# Fitting a Nanobody to an AlpA Family Regulator

The surface this nanobody covers is a helix and its neighboring loops, where leucine, phenylalanine, alanine and proline form a nonpolar patch bordered by charged and polar side chains. It belongs to our target, an AlpA family transcriptional regulator from Methylobacterium.

The target sequence, which may be a single domain of the protein: MPRSVRTSERPERPALPFAPKGISRLEAARYVGVSVTTFDEMVRERLMPRPKQVGSRVLWDRAQVDLFFEALPEREANQESDEDILARLG

The starting binder, a nanobody (VHH): EVQLVESGGGQVETGGSLRLSCQASGSLDDIDLMAWFRQRPGKEREFVATILLAADSTTYGSSVKGRFTISRDNAKSTVYLQMNSLKPEDTAVYYCYAYEDGVESWGQGTQVTVSS

Folding the sequences together gives this model.
Amino acid sequence: MPRSVRTSERPERPALPFAPKGISRLEAARYVGVSVTTFDEMVRERLMPRPKQVGSRVLWDRAQVDLFFEALPEREANQESDEDILARLG
Amino acid sequence: EVQLVESGGGQVETGGSLRLSCQASGSLDDIDLMAWFRQRPGKEREFVATILLAADSTTYGSSVKGRFTISRDNAKSTVYLQMNSLKPEDTAVYYCYAYEDGVESWGQGTQVTVSS
């Protein structure tokens, strides 16, 4: 059985390179936690980086995806509070 | 490719303020994201603040939140970092970063030194 810390492994042990620098469209969407359709829309809206062409493959730079994700609007900065949202749904 | 020129660095006492500027060679409308990073002595480069230009969304690193403000002036093609309530641990080389249509660009860096 895998240990949950496959995960949170000991600090001396380098992480296995199962998270490549270049990730596919499906992988990028999964990494961000959205559908592929939503991820495509984010790219069109300049909320996510554009992919790289590597031969016949289209890949996203994972570090760039991270940077754009960190820059996305925080709920409170650009959106109603949870209280405001819940009041409207009533 | 965007050219970035930082300015506004210098020496200031603890509790003081500085404003850094990063002028881009082209229109900010063409840039997807701009950010400030810093490298403190003996440390790796770290994220400070970002502005996602299409959404006009700003985000800050936890150590500077509430003290630093990133803003922009489209007419001058410039992004600013207003640094208030400065502390000695804010001493670092500050770098401007831009991402435009797949291309990353970095400024030369500007030194900020906060004395006790």

All structures and outcomes here are computed predictions, plausible but untested by experiment. Residues are numbered sequentially along each chain, not by an antibody scheme, and CDR1, CDR2 and CDR3 are the binder's variable loops. Each design is made from, and compared with, the best one so far, which we call the baseline.

## Design 1: L52M+Y99D

Q: Binder L52 in CDR2 rests against target L47, F68, A71 and L72. Binder Y99 in CDR3 touches target P49, Q64 and F68 and hydrogen bonds to the backbone of R50. What happens with methionine and aspartate in their places?

A: The design scores far below the baseline, and the model cannot place the binder with confidence. Either replacement could disturb the nonpolar packing, but we cannot divide the blame. The starting sequence stays.

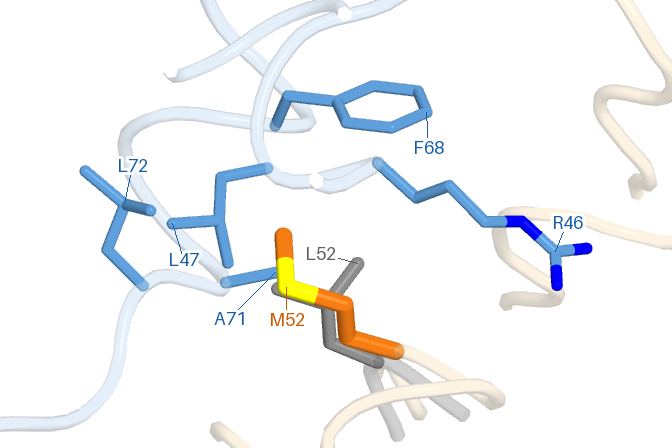
L52M near target R46, L47, F68, A71 and L72, with the old side chain gray, the new one orange and target residues blue. In every panel, a dashed line is a polar contact in that particular model; the text goes by what most predictions agree on, which may be fewer bonds.

## Design 2: G102R

Q: Binder G102 in CDR3 only grazes target K52 and Q64. What does a long, positive arginine do here?

A: It ranks about level with the baseline and is not kept. The arginine lies against target R50, while binder E104 gains a hydrogen bond to target Q64. Repulsion between the arginines may cancel the value of the added contact.

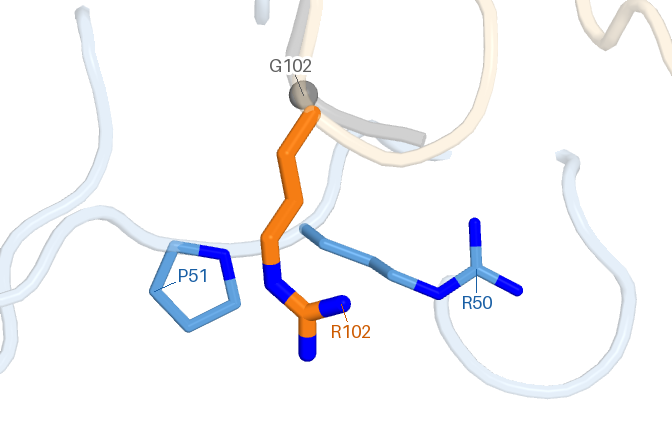
G102R beside target R50 and P51.

## Design 3: A54V

Q: Binder A54 in CDR2 scarcely reaches target E45 and R46. How does the larger, branched valine fare?

A: It scores above the baseline, so A54V is carried forward. Valine settles against target R46. Arginine has a hydrocarbon stalk beneath its charged tip, which probably offers the extra methyl groups a useful surface.

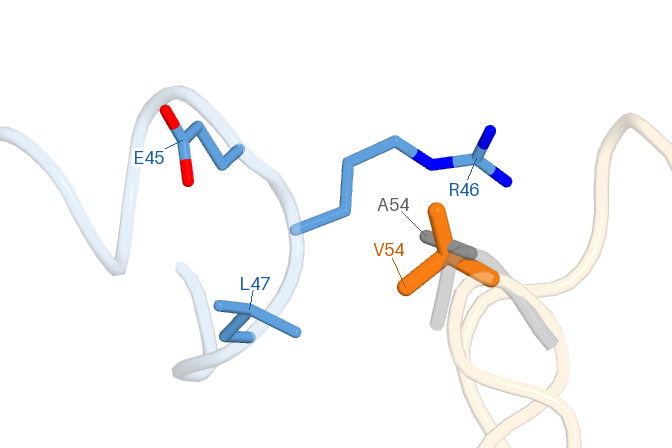
A54V with target E45, R46 and L47.

## Design 4: V54K

Q: Binder V54 now leans on target R46. What if it becomes lysine?

A: The replacement is expected to hurt, and valine stays. Lysine brings its positive charge close to that of target R46, so a favorable nonpolar contact has likely been traded for repulsion.

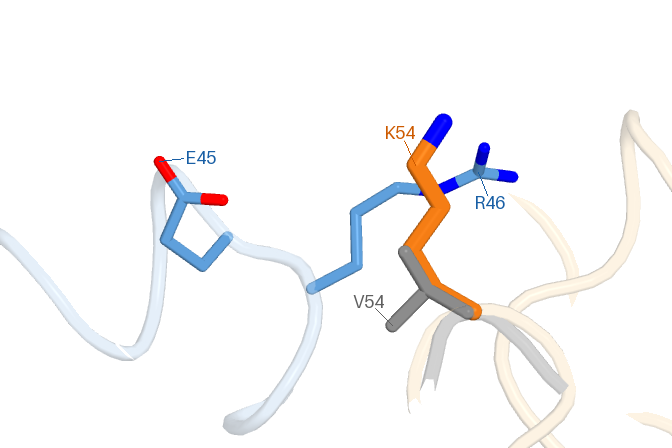
V54K near target E45 and R46, with the old binder laid onto the new pose.

## Design 5: T50I+L52Y

Q: In CDR2, binder T50 touches target A71, while binder L52 meets target F68, A71 and L72. What follows from isoleucine and tyrosine at these positions?

A: A large predicted loss follows, and neither is kept. No reliable bound arrangement emerges. The tyrosine ring may be too bulky for the space leucine fills, although T50I could also contribute.

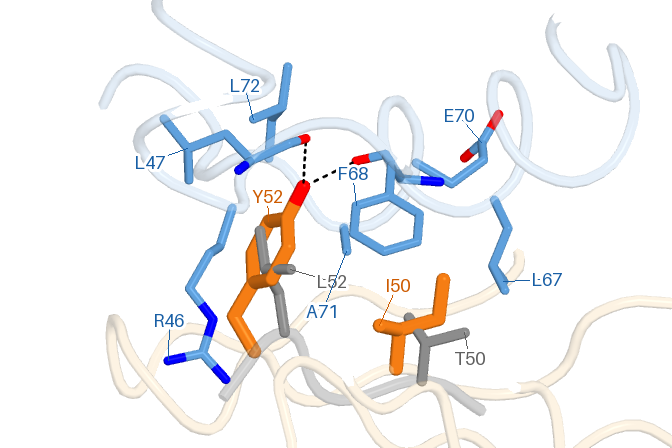
T50I+L52Y among target R46, L47, L67, F68, E70, A71 and L72.

## Design 6: L33I

Q: Binder L33 in CDR1 sits against L67 and F68 on the target helix. How does its isomer, isoleucine, compare?

A: It ranks lower, so leucine remains. Isoleucine touches the same target residues, and the contacts alone do not explain the result. Branching nearer the backbone may simply fit less comfortably.

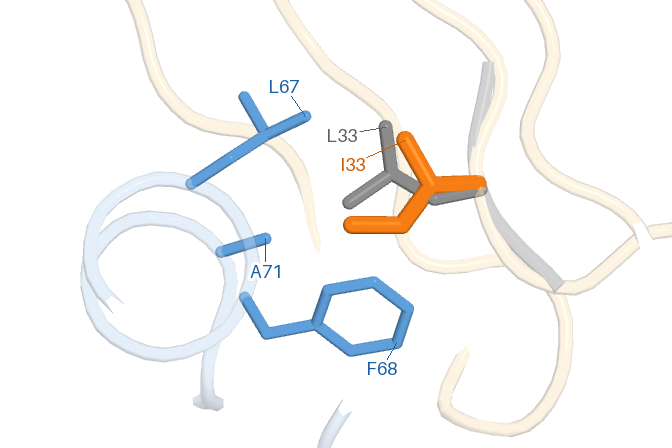
L33I beside target L67, F68 and A71.

## Design 7: S57L

Q: Binder S57 in CDR2 hydrogen bonds to the backbone of target A71 and rests on target P73. What does leucine do in its place?

A: Leucine scores far below the baseline and is set aside. It still touches target P73, but it has no hydroxyl for the hydrogen bond. A backbone group at the end of the target helix may be left covered without a partner.

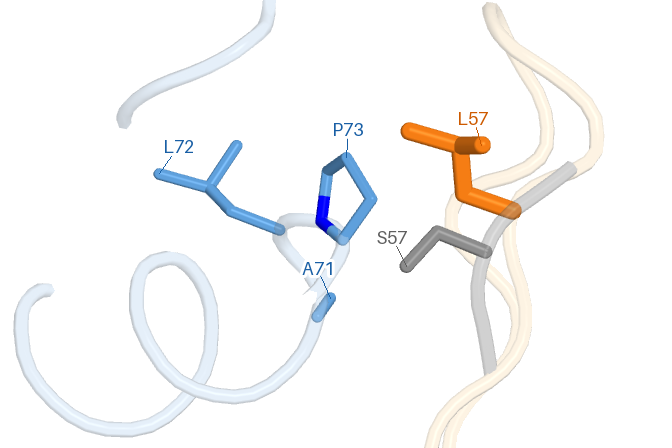
S57L with target A71, L72 and P73.

## Design 8: S57K

Q: Start again from binder S57, bonded to the backbone of target A71 and touching target P73. How does a flexible, charged lysine fare?

A: It is expected to hurt greatly, and serine stays. Contact with target P73 survives, but the hydrogen bond does not. Lysine can donate such bonds, yet its amine probably lies too far along the side chain to stand in for serine's hydroxyl.

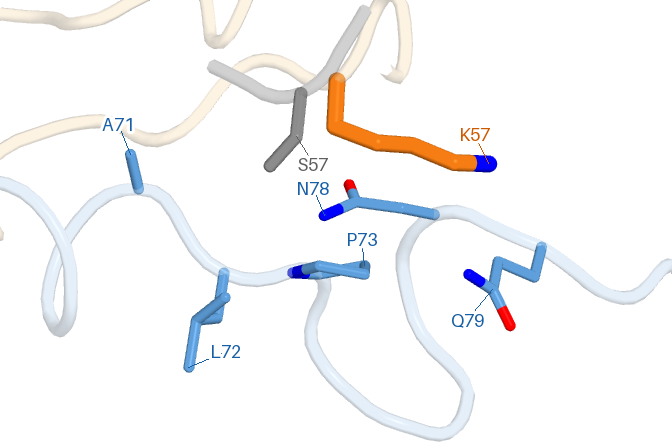
S57K near target A71, L72, P73, N78 and Q79.

## Design 9: L53F

Q: Binder L53 in CDR2 makes no consistent contact with the target. What happens when it becomes phenylalanine?

A: The design ranks higher, and L53F joins A54V in the baseline. The ring has no lasting contact with the target either, but packing appears elsewhere: binder F47 on target E70, binder V54 on target L47, and binder T59 on target A71. The effect is probably indirect, perhaps a change in how CDR2 sits.

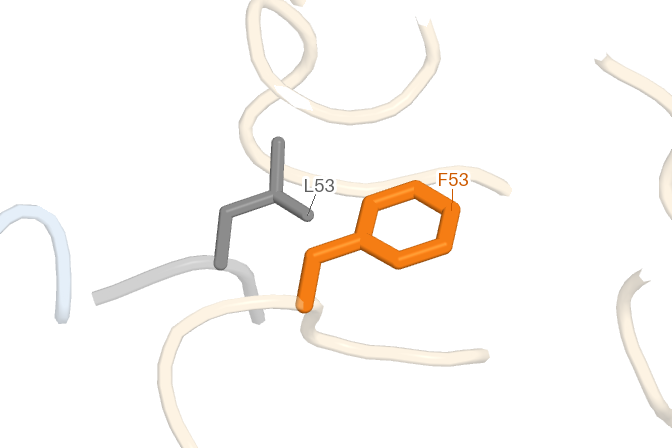
L53F, with no target residue close enough to be drawn.

## Design 10: S57I

Q: In this baseline, binder S57 still bonds to the backbone of target A71 and lies against target P73. What does isoleucine bring?

A: It brings a large predicted loss and is dropped. Isoleucine touches target P73 without making the hydrogen bond. Binder L52, V54 and A55 also lose their contacts with target L72, L47 and P73, respectively, suggesting that the added bulk pushes the loop away.

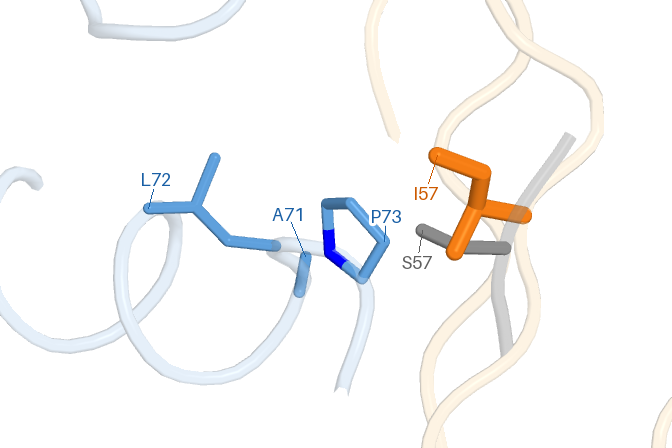
S57I beside target A71, L72 and P73.

## Design 11: T59F+Y99S

Q: Binder T59 in CDR2 touches target E70 and A71 and hydrogen bonds to the E70 backbone. Binder Y99 lies against target P49, Q64 and F68 and bonds to the R50 backbone. What if the first grows to phenylalanine and the second shrinks to serine?

A: Together they give a predicted gain, and both enter the baseline. Binder F59 rests on target E70 without the backbone bond, while binder S99 hydrogen bonds to target Q64 and touches target F68.

The changes spread. Binder D29 and I31 recover the backbone hydrogen bonds to target R46 that they had at the start, and binder T50 reaches target L67. In exchange, binder F47 leaves target E70, binder D101 loses its salt bridge to target R50, and binder E104 loses its hydrogen bond to target Q64. The binder seems to settle into a better overall fit, but neither replacement can be credited alone.

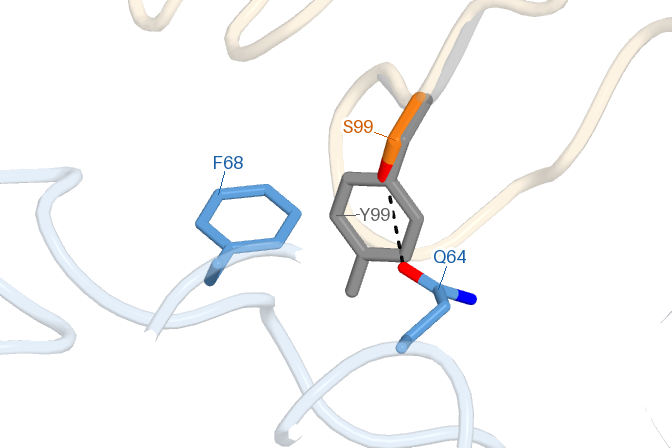
Y99S with target Q64 and F68, the old binder laid onto the new pose.

## Design 12: F59R

Q: Binder F59 lies against target E70. How does arginine compare?

A: It scores about the same, so phenylalanine stays. Arginine touches target A71 and E74 and hydrogen bonds to the backbone of target L72, while binder T50 loses contact with target L67. These changes may balance, and the position does not appear to require an aromatic ring.

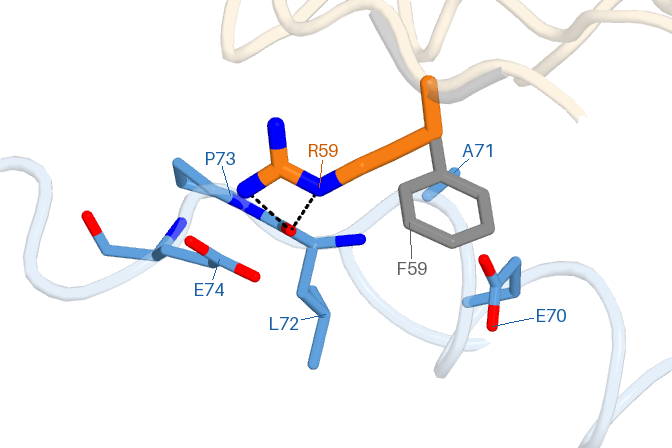
F59R near target E70, A71, L72, P73 and E74, with the old binder laid onto the new pose.

## Design 13: L52I

Q: Binder L52 nestles among target L47, F68, A71 and L72. What happens if we keep its size but move its branch point?

A: Isoleucine scores below the baseline and is not adopted. It retains target F68 and A71 but no longer reaches L47 or L72. Leucine's more distant fork seems to fill this nonpolar hollow more completely.

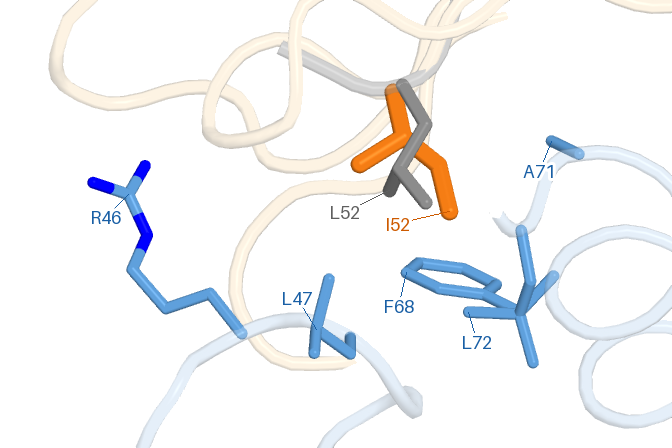
L52I among target R46, L47, F68, A71 and L72.

## Design 14: L52S

Q: Take the same binder L52, in contact with target L47, F68, A71 and L72. What does a small, polar serine do there?

A: The design ranks far lower, leaving the baseline unchanged. Serine merely brushes target A71, and the backbone hydrogen bond between binder G102 and target Q64 disappears. Losing most of leucine's nonpolar packing is the likely cause.

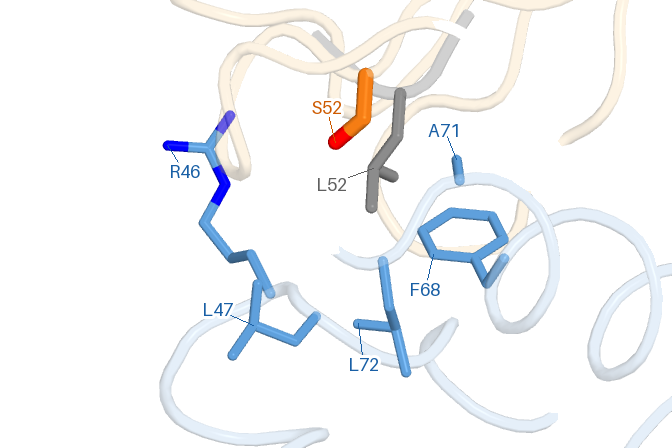
L52S with target R46, L47, F68, A71 and L72.

## Design 15: A55P

Q: Binder A55 in CDR2 touches target P73. What follows when this alanine becomes proline?

A: Proline is expected to hurt badly, so alanine stays. The binder's placement becomes uncertain, leaving no dependable contacts to interpret. Proline restricts backbone angles and removes an amide hydrogen, either of which might distort CDR2.

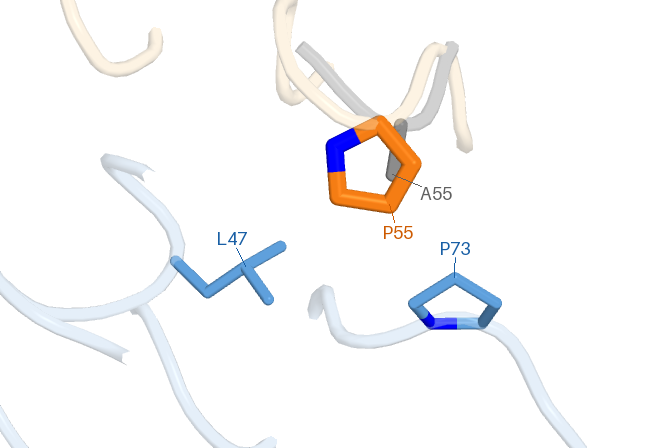
A55P near target L47 and P73, with the variant laid onto the earlier design's pose.

## Design 16: S57Y

Q: Binder S57 offers its hydroxyl to the backbone of target A71 and touches target P73. How does tyrosine, with a hydroxyl on a ring, fare?

A: It scores far below the baseline and is discarded. Tyrosine meets target P73 but lacks the hydrogen bond, while binder L52 loses target L72 and binder A55 loses target P73. Leucine, lysine, isoleucine and tyrosine all add bulk and all lose the bond, so size and bonding may both matter.

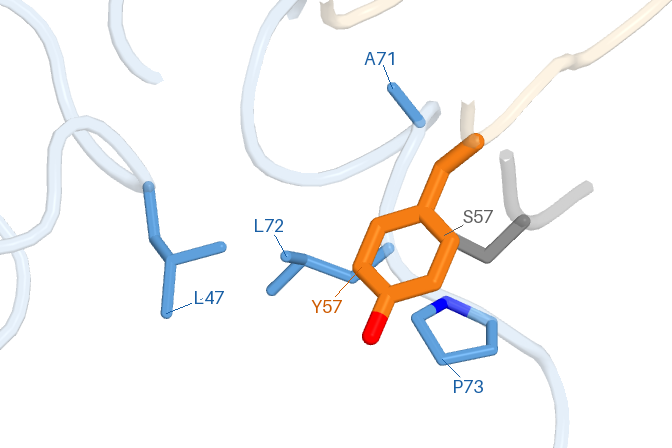
S57Y beside target L47, A71, L72 and P73.

## Design 17: L52G

Q: The side chain of binder L52 contacts target L47, F68, A71 and L72. What happens with glycine in this position?

A: The predicted loss is large, and leucine is retained. The model finds no convincing way to seat the binder. Glycine probably leaves the hollow empty and may also loosen the loop.

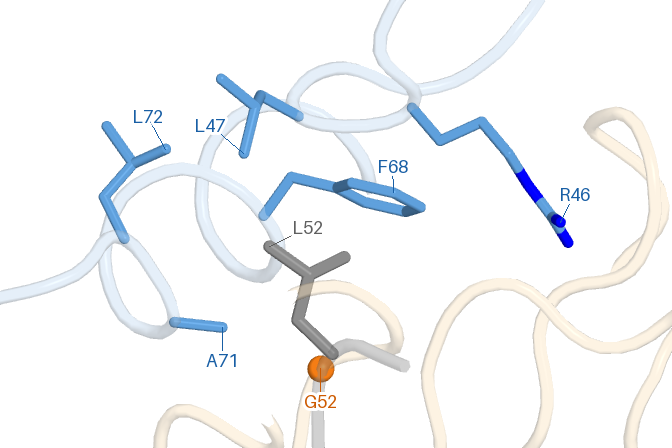
L52G with target R46, L47, F68, A71 and L72.

## Design 18: L52W+V54R

Q: Binder L52 meets target L47, F68, A71 and L72, and binder V54 rests on target R46 and L47. How do tryptophan and arginine fare together?

A: The pair ranks far lower and is not kept. With no trustworthy bound structure, we can only infer that tryptophan crowds the hollow or that arginine repels target R46. Either would agree with earlier designs, but this one cannot separate them.

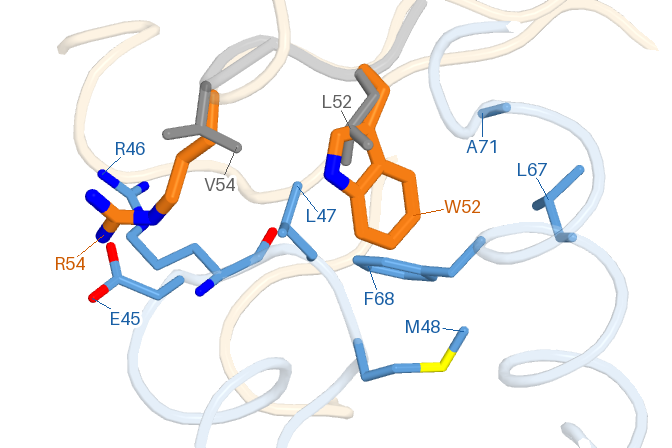
L52W+V54R near target E45, R46, L47, M48, L67, F68 and A71, with the variant laid onto the earlier design's pose.

## Design 19: E104S

Q: Binder E104 in CDR3 forms a salt bridge with target K52, touches target Q64 and sits near the negative target D61. What does a neutral serine do?

A: It makes little predicted difference, and glutamate stays. Serine hydrogen bonds to target Q64. Removing the charge gives up an attraction but also relieves a repulsion, which together with the new bond may leave the balance even.

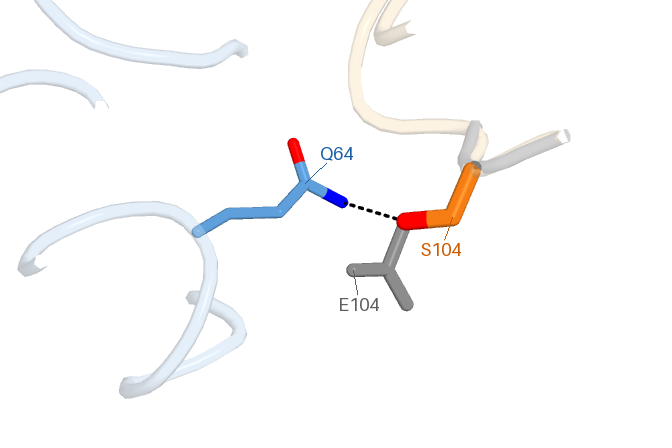
E104S beside target Q64, with the old binder laid onto the new pose.

## The final design: L53F+A54V+T59F+Y99S

The best design overall is the baseline established by design 11. It ranks far higher than the starting nanobody, and its interface is predicted with confidence.

Its sequence: EVQLVESGGGQVETGGSLRLSCQASGSLDDIDLMAWFRQRPGKEREFVATILFVADSTFYGSSVKGRFTISRDNAKSTVYLQMNSLKPEDTAVYYCYASEDGVESWGQGTQVTVSS

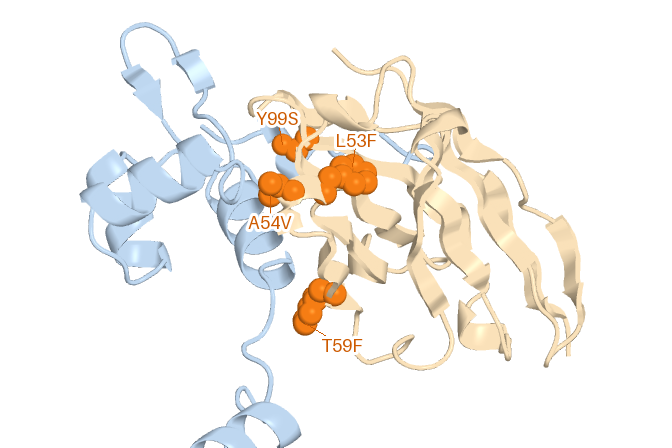
The whole final complex, with the target pale blue, the binder pale orange and the side chains of L53F+A54V+T59F+Y99S as orange spheres.

## What this target wants from a binder

The predictions favor closely fitted nonpolar side chains over the target's hydrophobic patch. Leucine is preferred at binder position 52, where it reaches target L47, F68, A71 and L72, and at binder position 33, against target L67 and F68. Even isoleucine ranks lower at both. Binder F37, F47, T50 and Y97 also gather around target L67, though none is tested alone.

Along CDR2, the predictions favor a small serine at 57 that bonds to the backbone of target A71, alanine over proline at 55, and a compact, nonpolar valine at 54 against target R46 and L47. Target R46 is also held by binder D29, I31 and a salt bridge from D32. Phenylalanine at binder position 53 is expected to help indirectly, and binder F59 and S99 are favored as a pair. There is some latitude at binder positions 59, 102 and 104, where the charge changes tried leave the ranking about the same.

For predicted binding, the things to avoid are shrinking or reshaping binder L52, enlarging binder S57 at the cost of its hydrogen bond, putting proline at 55, and placing a positive charge at 54 beside target R46.